User: I'd like to learn what makes a binder better against one target: a DUF4242 domain-containing protein from bacteria. These are the sequences we start from.

Target: MAKPIYKVWFMNYKDPWYKLTTEEQNKLQKQVEESEKQVGGEYVMVCMSATEEWLAWGVVKYPDFESAQKHAENLFRMNWFDYVESKTYLGTEMPQA
Starting binder, a 91-residue minibinder: HEDFEDVSEFFDKEELAFIILVIRRQIRRYARKSGFPISDETIEELIDAVIEKLDELLKDNGGKLSAPKLFLSLIQATEKAFKEYVKKKKK

What does the site look like?

Reply: It has two characters. The target's strands offer a largely oily surface, with M11, Y13, V46, M48, L55 and A56, bordered by a loop from S49 to W54. Its helices add a more polar side, with D15, Y18, Q25, N26, Q29 and E33. The binder lays helix 1 and helix 3 across both. Structures and outcomes alike are computed, not measured: each effect comes from comparing how a structure prediction model scores the interfaces. Whether any design really binds is unknown.

User: The first step makes three replacements in helix 1: E15I, F18S and K33F. E15 only grazes the target's M48, F18 packs against M48 and A50, and K33 forms a salt bridge with D15. Compared with the baseline, is binding predicted to improve?

Reply: No, predicted binding declines, so the baseline stays. I15 still only grazes the target's M48, S18 does little more, and F33 packs against D15 and K19 without a salt bridge. A likely reason is that phenylalanine has no charge to pair with D15, while small, polar serine gives up oily contact.

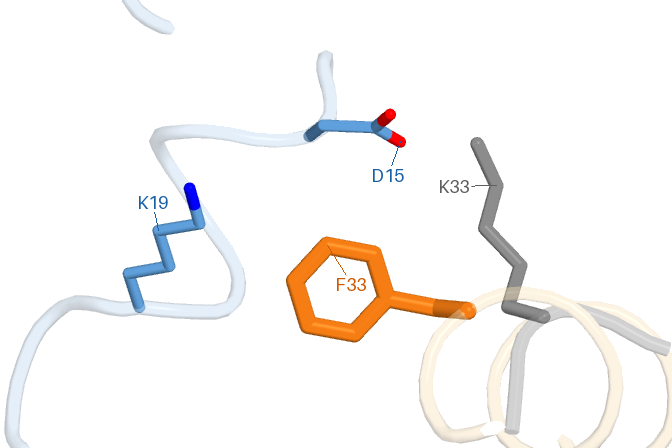
K33F on the binder, beside the target's D15 and K19 (old side chain gray, new one orange, target residues blue). Dashes in these pictures mark polar contacts in a single prediction; a bond that most other predictions lack is treated as absent in the text.

User: The next step combines F18V in helix 1 with F71I and I75A in helix 3. F18 packs against the target's M48 and A50, F71 against M48, L55 and A56, and I75 against Y13 and L55. Does binding rise?

Reply: No, it is predicted to stay about flat, and the baseline is kept. V18 holds both of its contacts, and I71 keeps its three and adds the target's V46. A75 keeps Y13 but loses L55. Elsewhere, the binder's R25 gains E52 and L74 gains M48. Probably the smaller oily side chains still cover enough of this oily surface.

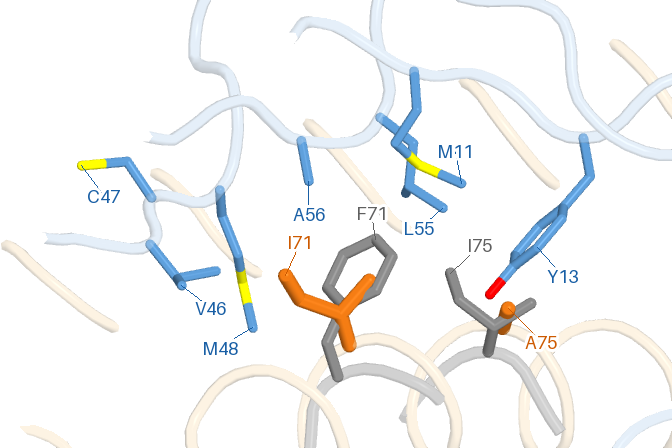
F71I and I75A on the binder, near the target's M11, Y13, V46, M48, L55 and A56.

User: Now V22Q and K33N in helix 1, with F71R in helix 3. V22 packs against the target's M48, K33 pairs with D15, and F71 covers M48, L55 and A56. Tell me plainly: help or harm?

Reply: Harm, by the prediction, and the baseline stays. The model can't place this variant reliably, so no new contacts can be read for any of the three. Still, a plausible reason is that glutamine and charged arginine suit an oily surface poorly, and asparagine can't replace lysine's charge opposite D15.

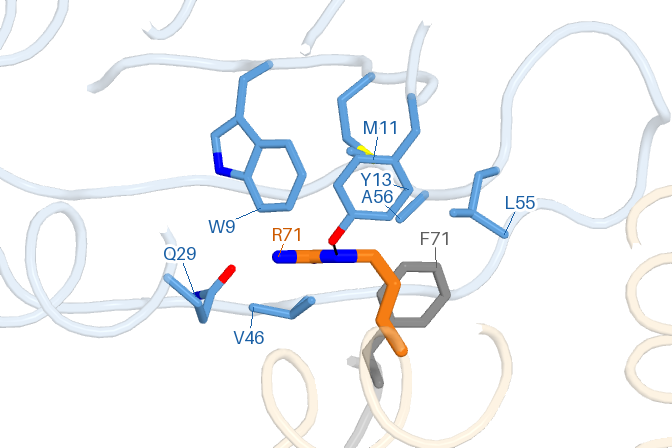
F71R on the binder, near the target's M11, Y13, V46, L55 and A56.

User: This step takes F18L and L21I in helix 1, plus L72H in helix 3. F18 packs against the target's M48 and A50, L21 against A50, and L72 against W17 and Q29. Does the set impair binding?

Reply: Yes, predicted binding is impaired, and the baseline stands. L18 merely brushes the target's M48 and A50, and I21 has no steady contact. H72 packs against Q25 and Q29 and hydrogen-bonds to N26, but leaves W17. The binder's P68 also loses V46. The new hydrogen bond probably doesn't repay the lost oily contact.

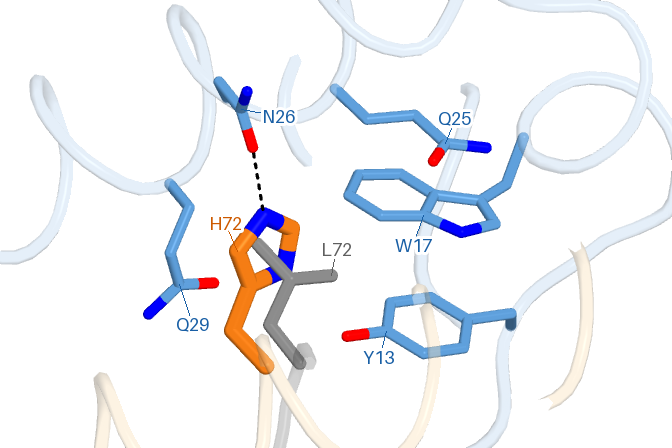
L72H on the binder, near the target's W17, Q25, N26 and Q29.

User: Next come Y30N in helix 1 and P68I in helix 3. Y30 packs against the target's Y18, and P68 against Y43 and V46. Set against the baseline, is binding predicted to be better?

Reply: Yes, it improves, and both replacements are carried forward. N30 has no steady contact, while I68 keeps the target's Y43 and V46 and adds Q29 and E33. Elsewhere, the binder's F71 gains M11 and E79 gains Y18. Isoleucine's broader oily contact is a likely contributor, though the two replacements weren't separated.

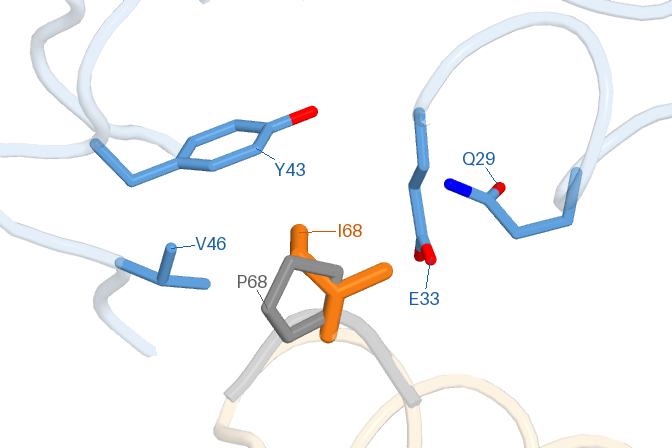
P68I on the binder, beside the target's Q29, E33, Y43 and V46.

User: From that new baseline, the step is F18V, R25K and K33R in helix 1, with E79Q in helix 3. F18 packs against the target's M48 and A50. R25 hydrogen-bonds to the backbone of S49 and T51 and packs against E52. K33 pairs with D15, and E79 packs against Y18. Does binding rise?

Reply: Yes, it is predicted to rise, and all four are kept. V18 retains only the target's M48. K25 hydrogen-bonds to the backbone of T51 and W54 and still packs against E52. R33 keeps the salt bridge with D15 and adds Y18, while Q79 hydrogen-bonds to Y18's backbone and to Q25. The binder's R29 and I75 also gain contacts, with Y13's backbone and W17. The richer polar contacts may explain the gain, but no single replacement can claim it.

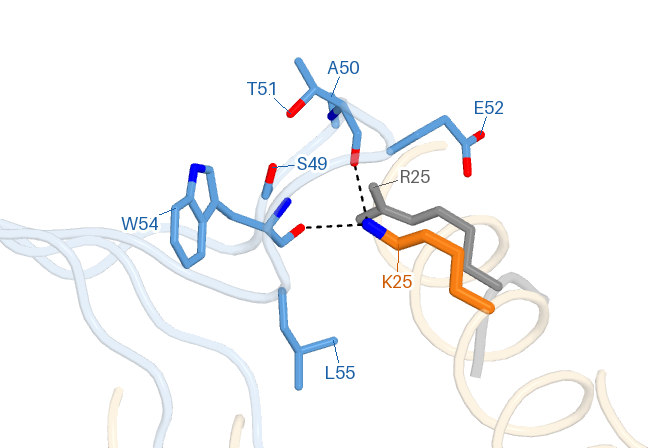
R25K on the binder, near the target's S49, T51, E52 and W54.

User: Now L21I and R29Y in helix 1, and I75S in helix 3. L21 packs against the target's A50. R29 pairs with D15, packs against Y18 and hydrogen-bonds to Y13's backbone. I75 packs against Y13, W17 and L55. Helpful or harmful?

Reply: Helpful, by the prediction, and all three join the baseline. I21 keeps the target's A50. Y29 still packs against Y18 and now hydrogen-bonds to D15's backbone, while S75 only skims Y13. The binder's N30 and Q79 both gain packing on Y18. An aromatic residue at 29 plausibly suits the aromatic Y18, but the contacts don't explain why losing I75's packing costs so little.

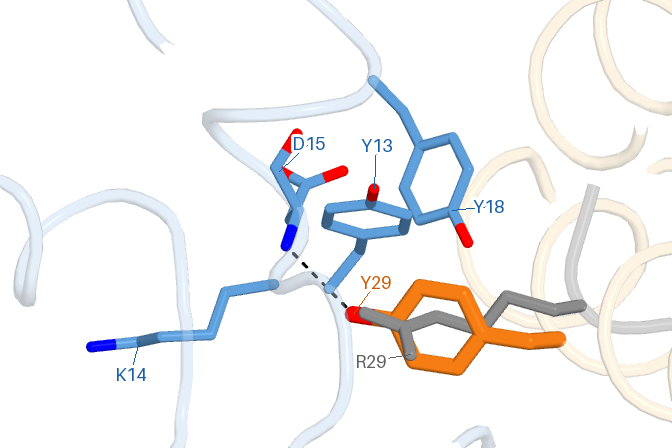
R29Y on the binder, beside the target's Y13, D15 and Y18.

User: The next set is Y29R and N30V in helix 1, with I68W in helix 3. Y29 packs against the target's Y18 and hydrogen-bonds to D15's backbone, N30 packs against Y18, and I68 touches Q29, E33, Y43 and V46. Does this impair binding?

Reply: Yes, severely, in the prediction; the baseline stays. R29 turns to the target's N12 and L55, and V30 keeps Y18. W68 loses E33 but gains W9 and a hydrogen bond to Y43. The binder's L72 gains N26, while Q79 loses its bond to Y18's backbone. Weaker contact around Y18 may contribute, but the contacts don't fully explain so large a drop.

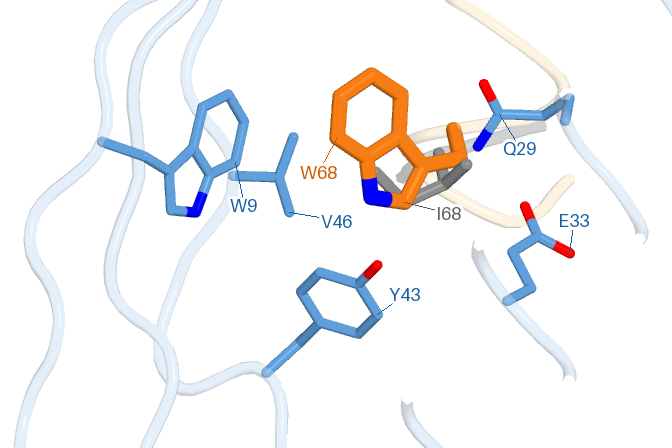
I68W on the binder, near the target's W9, Q29, E33, Y43 and V46.

User: Try E15Q in helix 1, L65V in a loop and F71I in helix 3. E15 grazes the target's M48, L65 has no steady contact, and F71 packs against M11, Y13, L55 and A56. Is this version predicted to bind better than the baseline?

Reply: No, predicted binding declines, and the baseline holds. Q15 and V65 make no steady contact. I71 gains the target's M48 but loses M11 and Y13. The binder's N30 loses Y18, Q79 loses its bond to Q25, and Y29 bonds to D15's side chain instead of its backbone; I68 gains W9 and L70 gains M48. Isoleucine is smaller than phenylalanine and has no ring, which may cost it that reach.

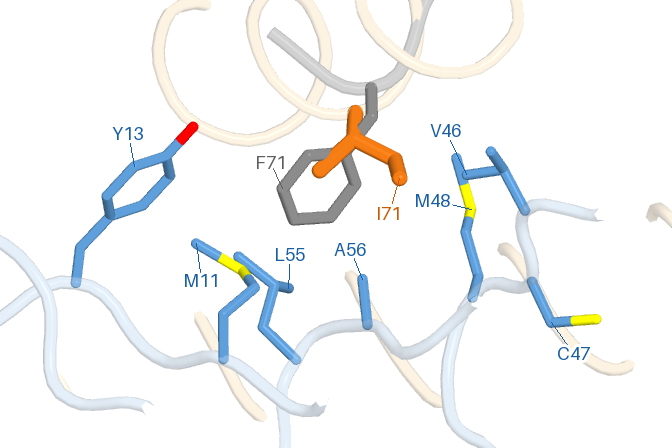
F71I on the binder, near the target's M11, Y13, M48, L55 and A56.

User: Next, I19M and N30D in helix 1, with I68L in helix 3. I19 packs against the target's M48, N30 against Y18, and I68 against Q29, E33, Y43 and V46. Does binding rise?

Reply: No, it is predicted to fall, so nothing is carried over. M19 keeps the target's M48, D30 only skims Y18, and L68 loses Q29. The binder's Q26 and Y29 lose their hydrogen bonds to Y18 and D15's backbone, though S75 gains Y13. Thinner polar contact is the likely cost.

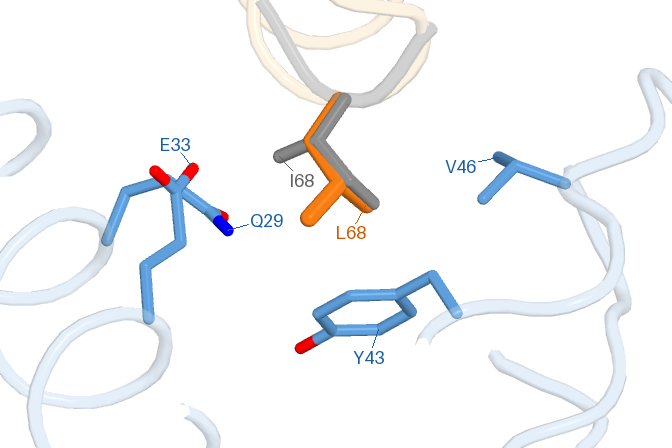
I68L on the binder, beside the target's Q29, E33, Y43 and V46.

User: This step is Q26L in helix 1 and L70V in helix 3. Q26 hydrogen-bonds to the target's Y18 and packs against L55, while L70 has no steady contact. Help or harm?

Reply: Harm, as predicted, and the baseline remains. L26 keeps the target's L55, but its side chain can't hydrogen-bond to Y18, which is a likely reason. V70 still touches nothing steadily. The binder's N30 also loses Y18, and I68 loses E33.

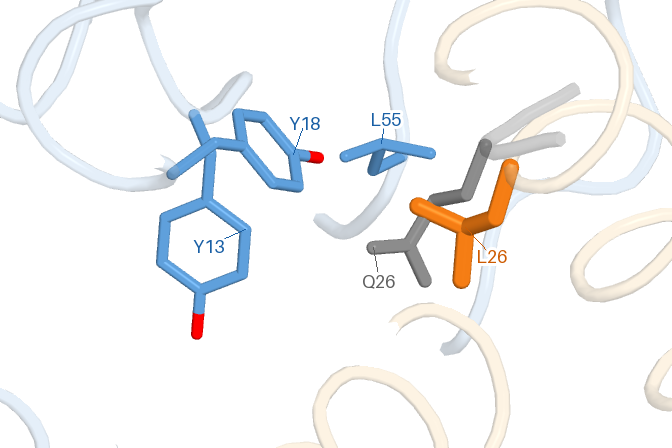
Q26L on the binder, beside the target's Y18 and L55.

User: Now N30D and R33L in helix 1, with A67V and Q79E in helix 3. N30 packs against the target's Y18; R33 pairs with D15 and packs against Y18; A67 packs against V46; Q79 packs against Y18 and hydrogen-bonds to its backbone and to Q25. Is binding impaired?

Reply: Yes, by a large margin in the prediction, and the baseline stays. D30 barely meets the target's Y18. L33 packs against D15 but loses the salt bridge and Y18. V67 keeps V46, and E79 loses only the bond to Y18's backbone. The binder's Q26 loses its bond to Y18, while Y29 gains one to D15's side chain. Leucine's lack of charge opposite D15 is a likely part of the cost.

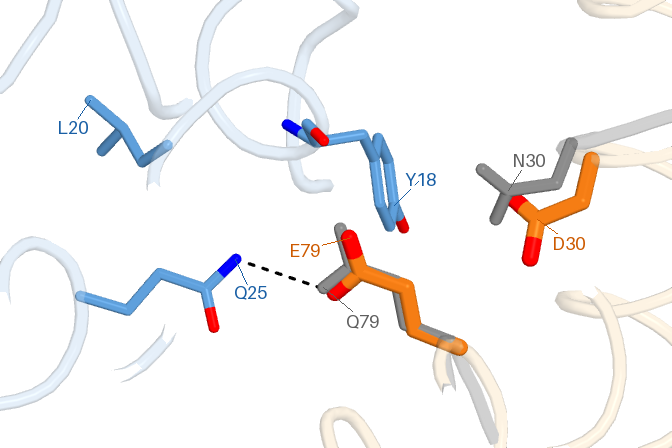
Q79E and N30D on the binder, near the target's Y18 and Q25.

User: Consider K25E and R33I in helix 1, with Q76Y in helix 3. K25 hydrogen-bonds to the backbone of the target's S49, T51 and W54 and packs against E52 and L55. R33 pairs with D15 and packs against Y18, and Q76 hydrogen-bonds to Q25 and N26. Does this version improve on the baseline?

Reply: No, predicted binding is far worse, and the baseline is unchanged. The model finds no dependable placement, so new contacts can't be described. Charge offers a plausible reason: K25E puts a negative side chain near the target's E52, and R33I removes the positive partner of D15.

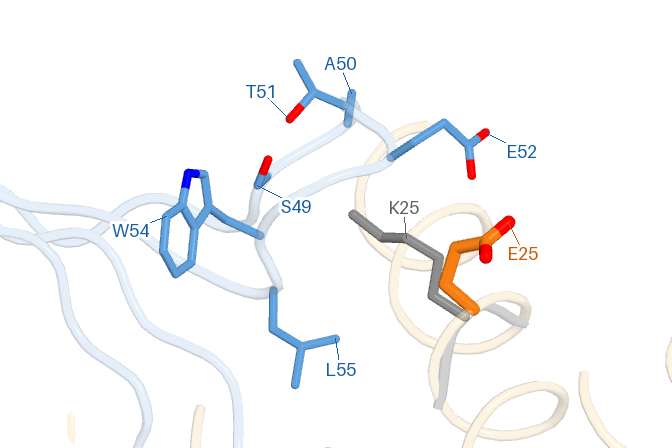
K25E laid onto the earlier design's pose, near the target's S49, T51, E52, W54 and L55.

User: Then Q26L and R33L in helix 1, with F71T in helix 3. Q26 hydrogen-bonds to the target's Y18 and packs against L55, R33 pairs with D15 and packs against Y18, and F71 covers M11, Y13, L55 and A56. Does binding rise?

Reply: No, it is predicted to fall, and the baseline stands. L26 keeps only the target's L55, L33 touches D15 and Y18 without a salt bridge, and T71 loses A56. The binder's N30 loses Y18, I68 swaps Q29 for W9, and Q79 loses Q25. V22 gains L55 and Y29 gains a bond to D15's side chain. The lost polar and charged partners probably outweigh those gains.

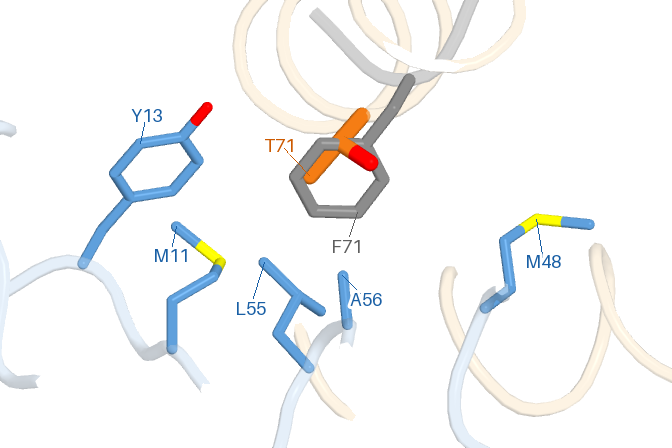
F71T on the binder, near the target's M11, Y13, L55 and A56.

User: Next, I19M and Y29A in helix 1, with K83F in helix 3. I19 packs against the target's M48, Y29 packs against Y18 and hydrogen-bonds to D15's backbone, and K83 grazes Y18. Help or harm?

Reply: Harm, by the prediction, with the baseline kept. M19 holds the target's M48, but A29 and F83 have no steady contact, and the binder's N30 loses Y18. Alanine is probably too small to replace tyrosine's contacts.

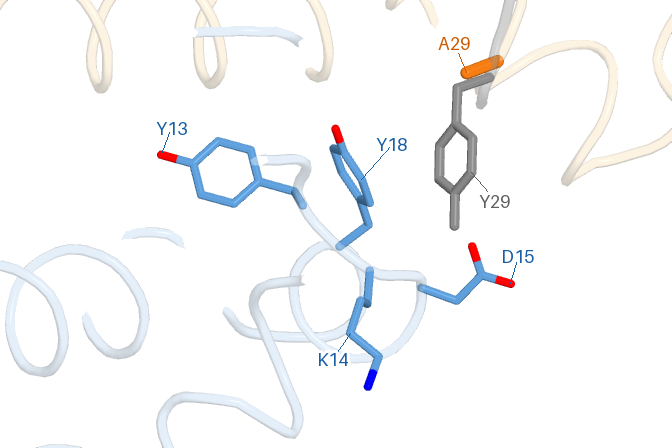
Y29A on the binder, beside the target's D15 and Y18.

User: And R33K in helix 1, with I68V and S75F in helix 3? R33 pairs with the target's D15 and packs against Y18, I68 touches Q29, E33, Y43 and V46, and S75 skims Y13. Does the set impair binding?

Reply: Yes, badly, in the prediction, and the baseline stays. K33 barely reaches the target's D15, and V68 loses E33. F75 packs against Y13, W17, Y18 and L55, yet the binder's Y29 loses D15's backbone and Q79 loses its hydrogen bonds to Y18's backbone and Q25. The added aromatic packing probably doesn't compensate for those polar losses.

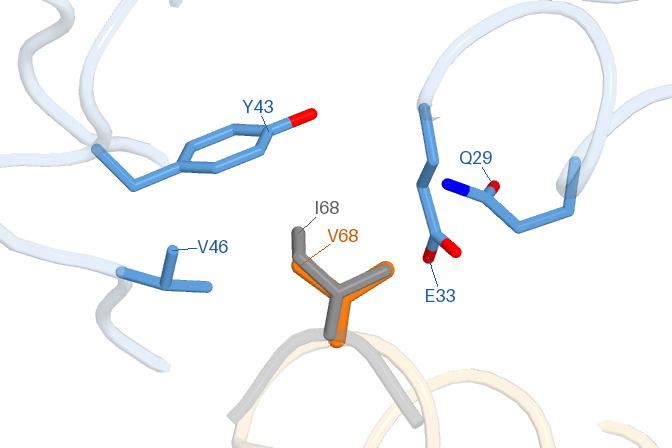
I68V on the binder, beside the target's Q29, E33, Y43 and V46.

User: So which design is the overall best?

Reply: The one carrying Y30N, P68I, F18V, R25K, K33R, E79Q, L21I, R29Y and I75S. It is predicted to bind far better than the start.

Best design: HEDFEDVSEFFDKEELAVIIIVIRKQIRYNARRSGFPISDETIEELIDAVIEKLDELLKDNGGKLSAIKLFLSLSQATQKAFKEYVKKKKK

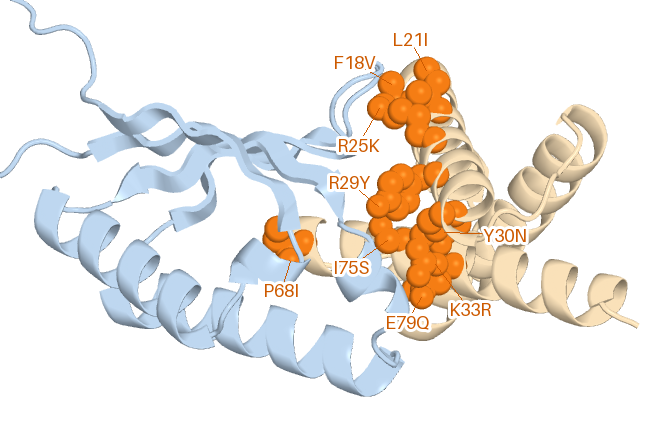
The whole complex, target pale blue and binder pale orange, with the side chains that differ from the start shown as orange spheres.

User: What does this target want from a binder?

Reply: The predictions favor oily side chains over the strands and polar or charged ones around the helices. At binder position 71, phenylalanine looks best: isoleucine was neutral in one set and part of a loss in another, and threonine and arginine appeared only in losses. Isoleucine at 68 serves the target's Y43 and V46; valine, leucine and tryptophan there all came in losing sets. Valine is enough at 18, while 19, 21 and 22 suit modest oily residues near M48 and A50.

Position 33 wants a positive charge for D15, with arginine favored in the current setting; every uncharged replacement there came in a losing set. Position 25 also suits a long, positive side chain, reaching the loop's backbone. Around Y18, the predictions favor tyrosine at 29 and glutamine at 26 and 79, with glutamine at 76 serving Q25 and N26.

What to avoid is a negative charge at 25, polar or charged residues on the oily patch, and trading the contacts with D15 and Y18 for extra bulk, as at 75, where serine is tolerated. Most replacements were tried together, so these are leanings about positions, not proof for any single one.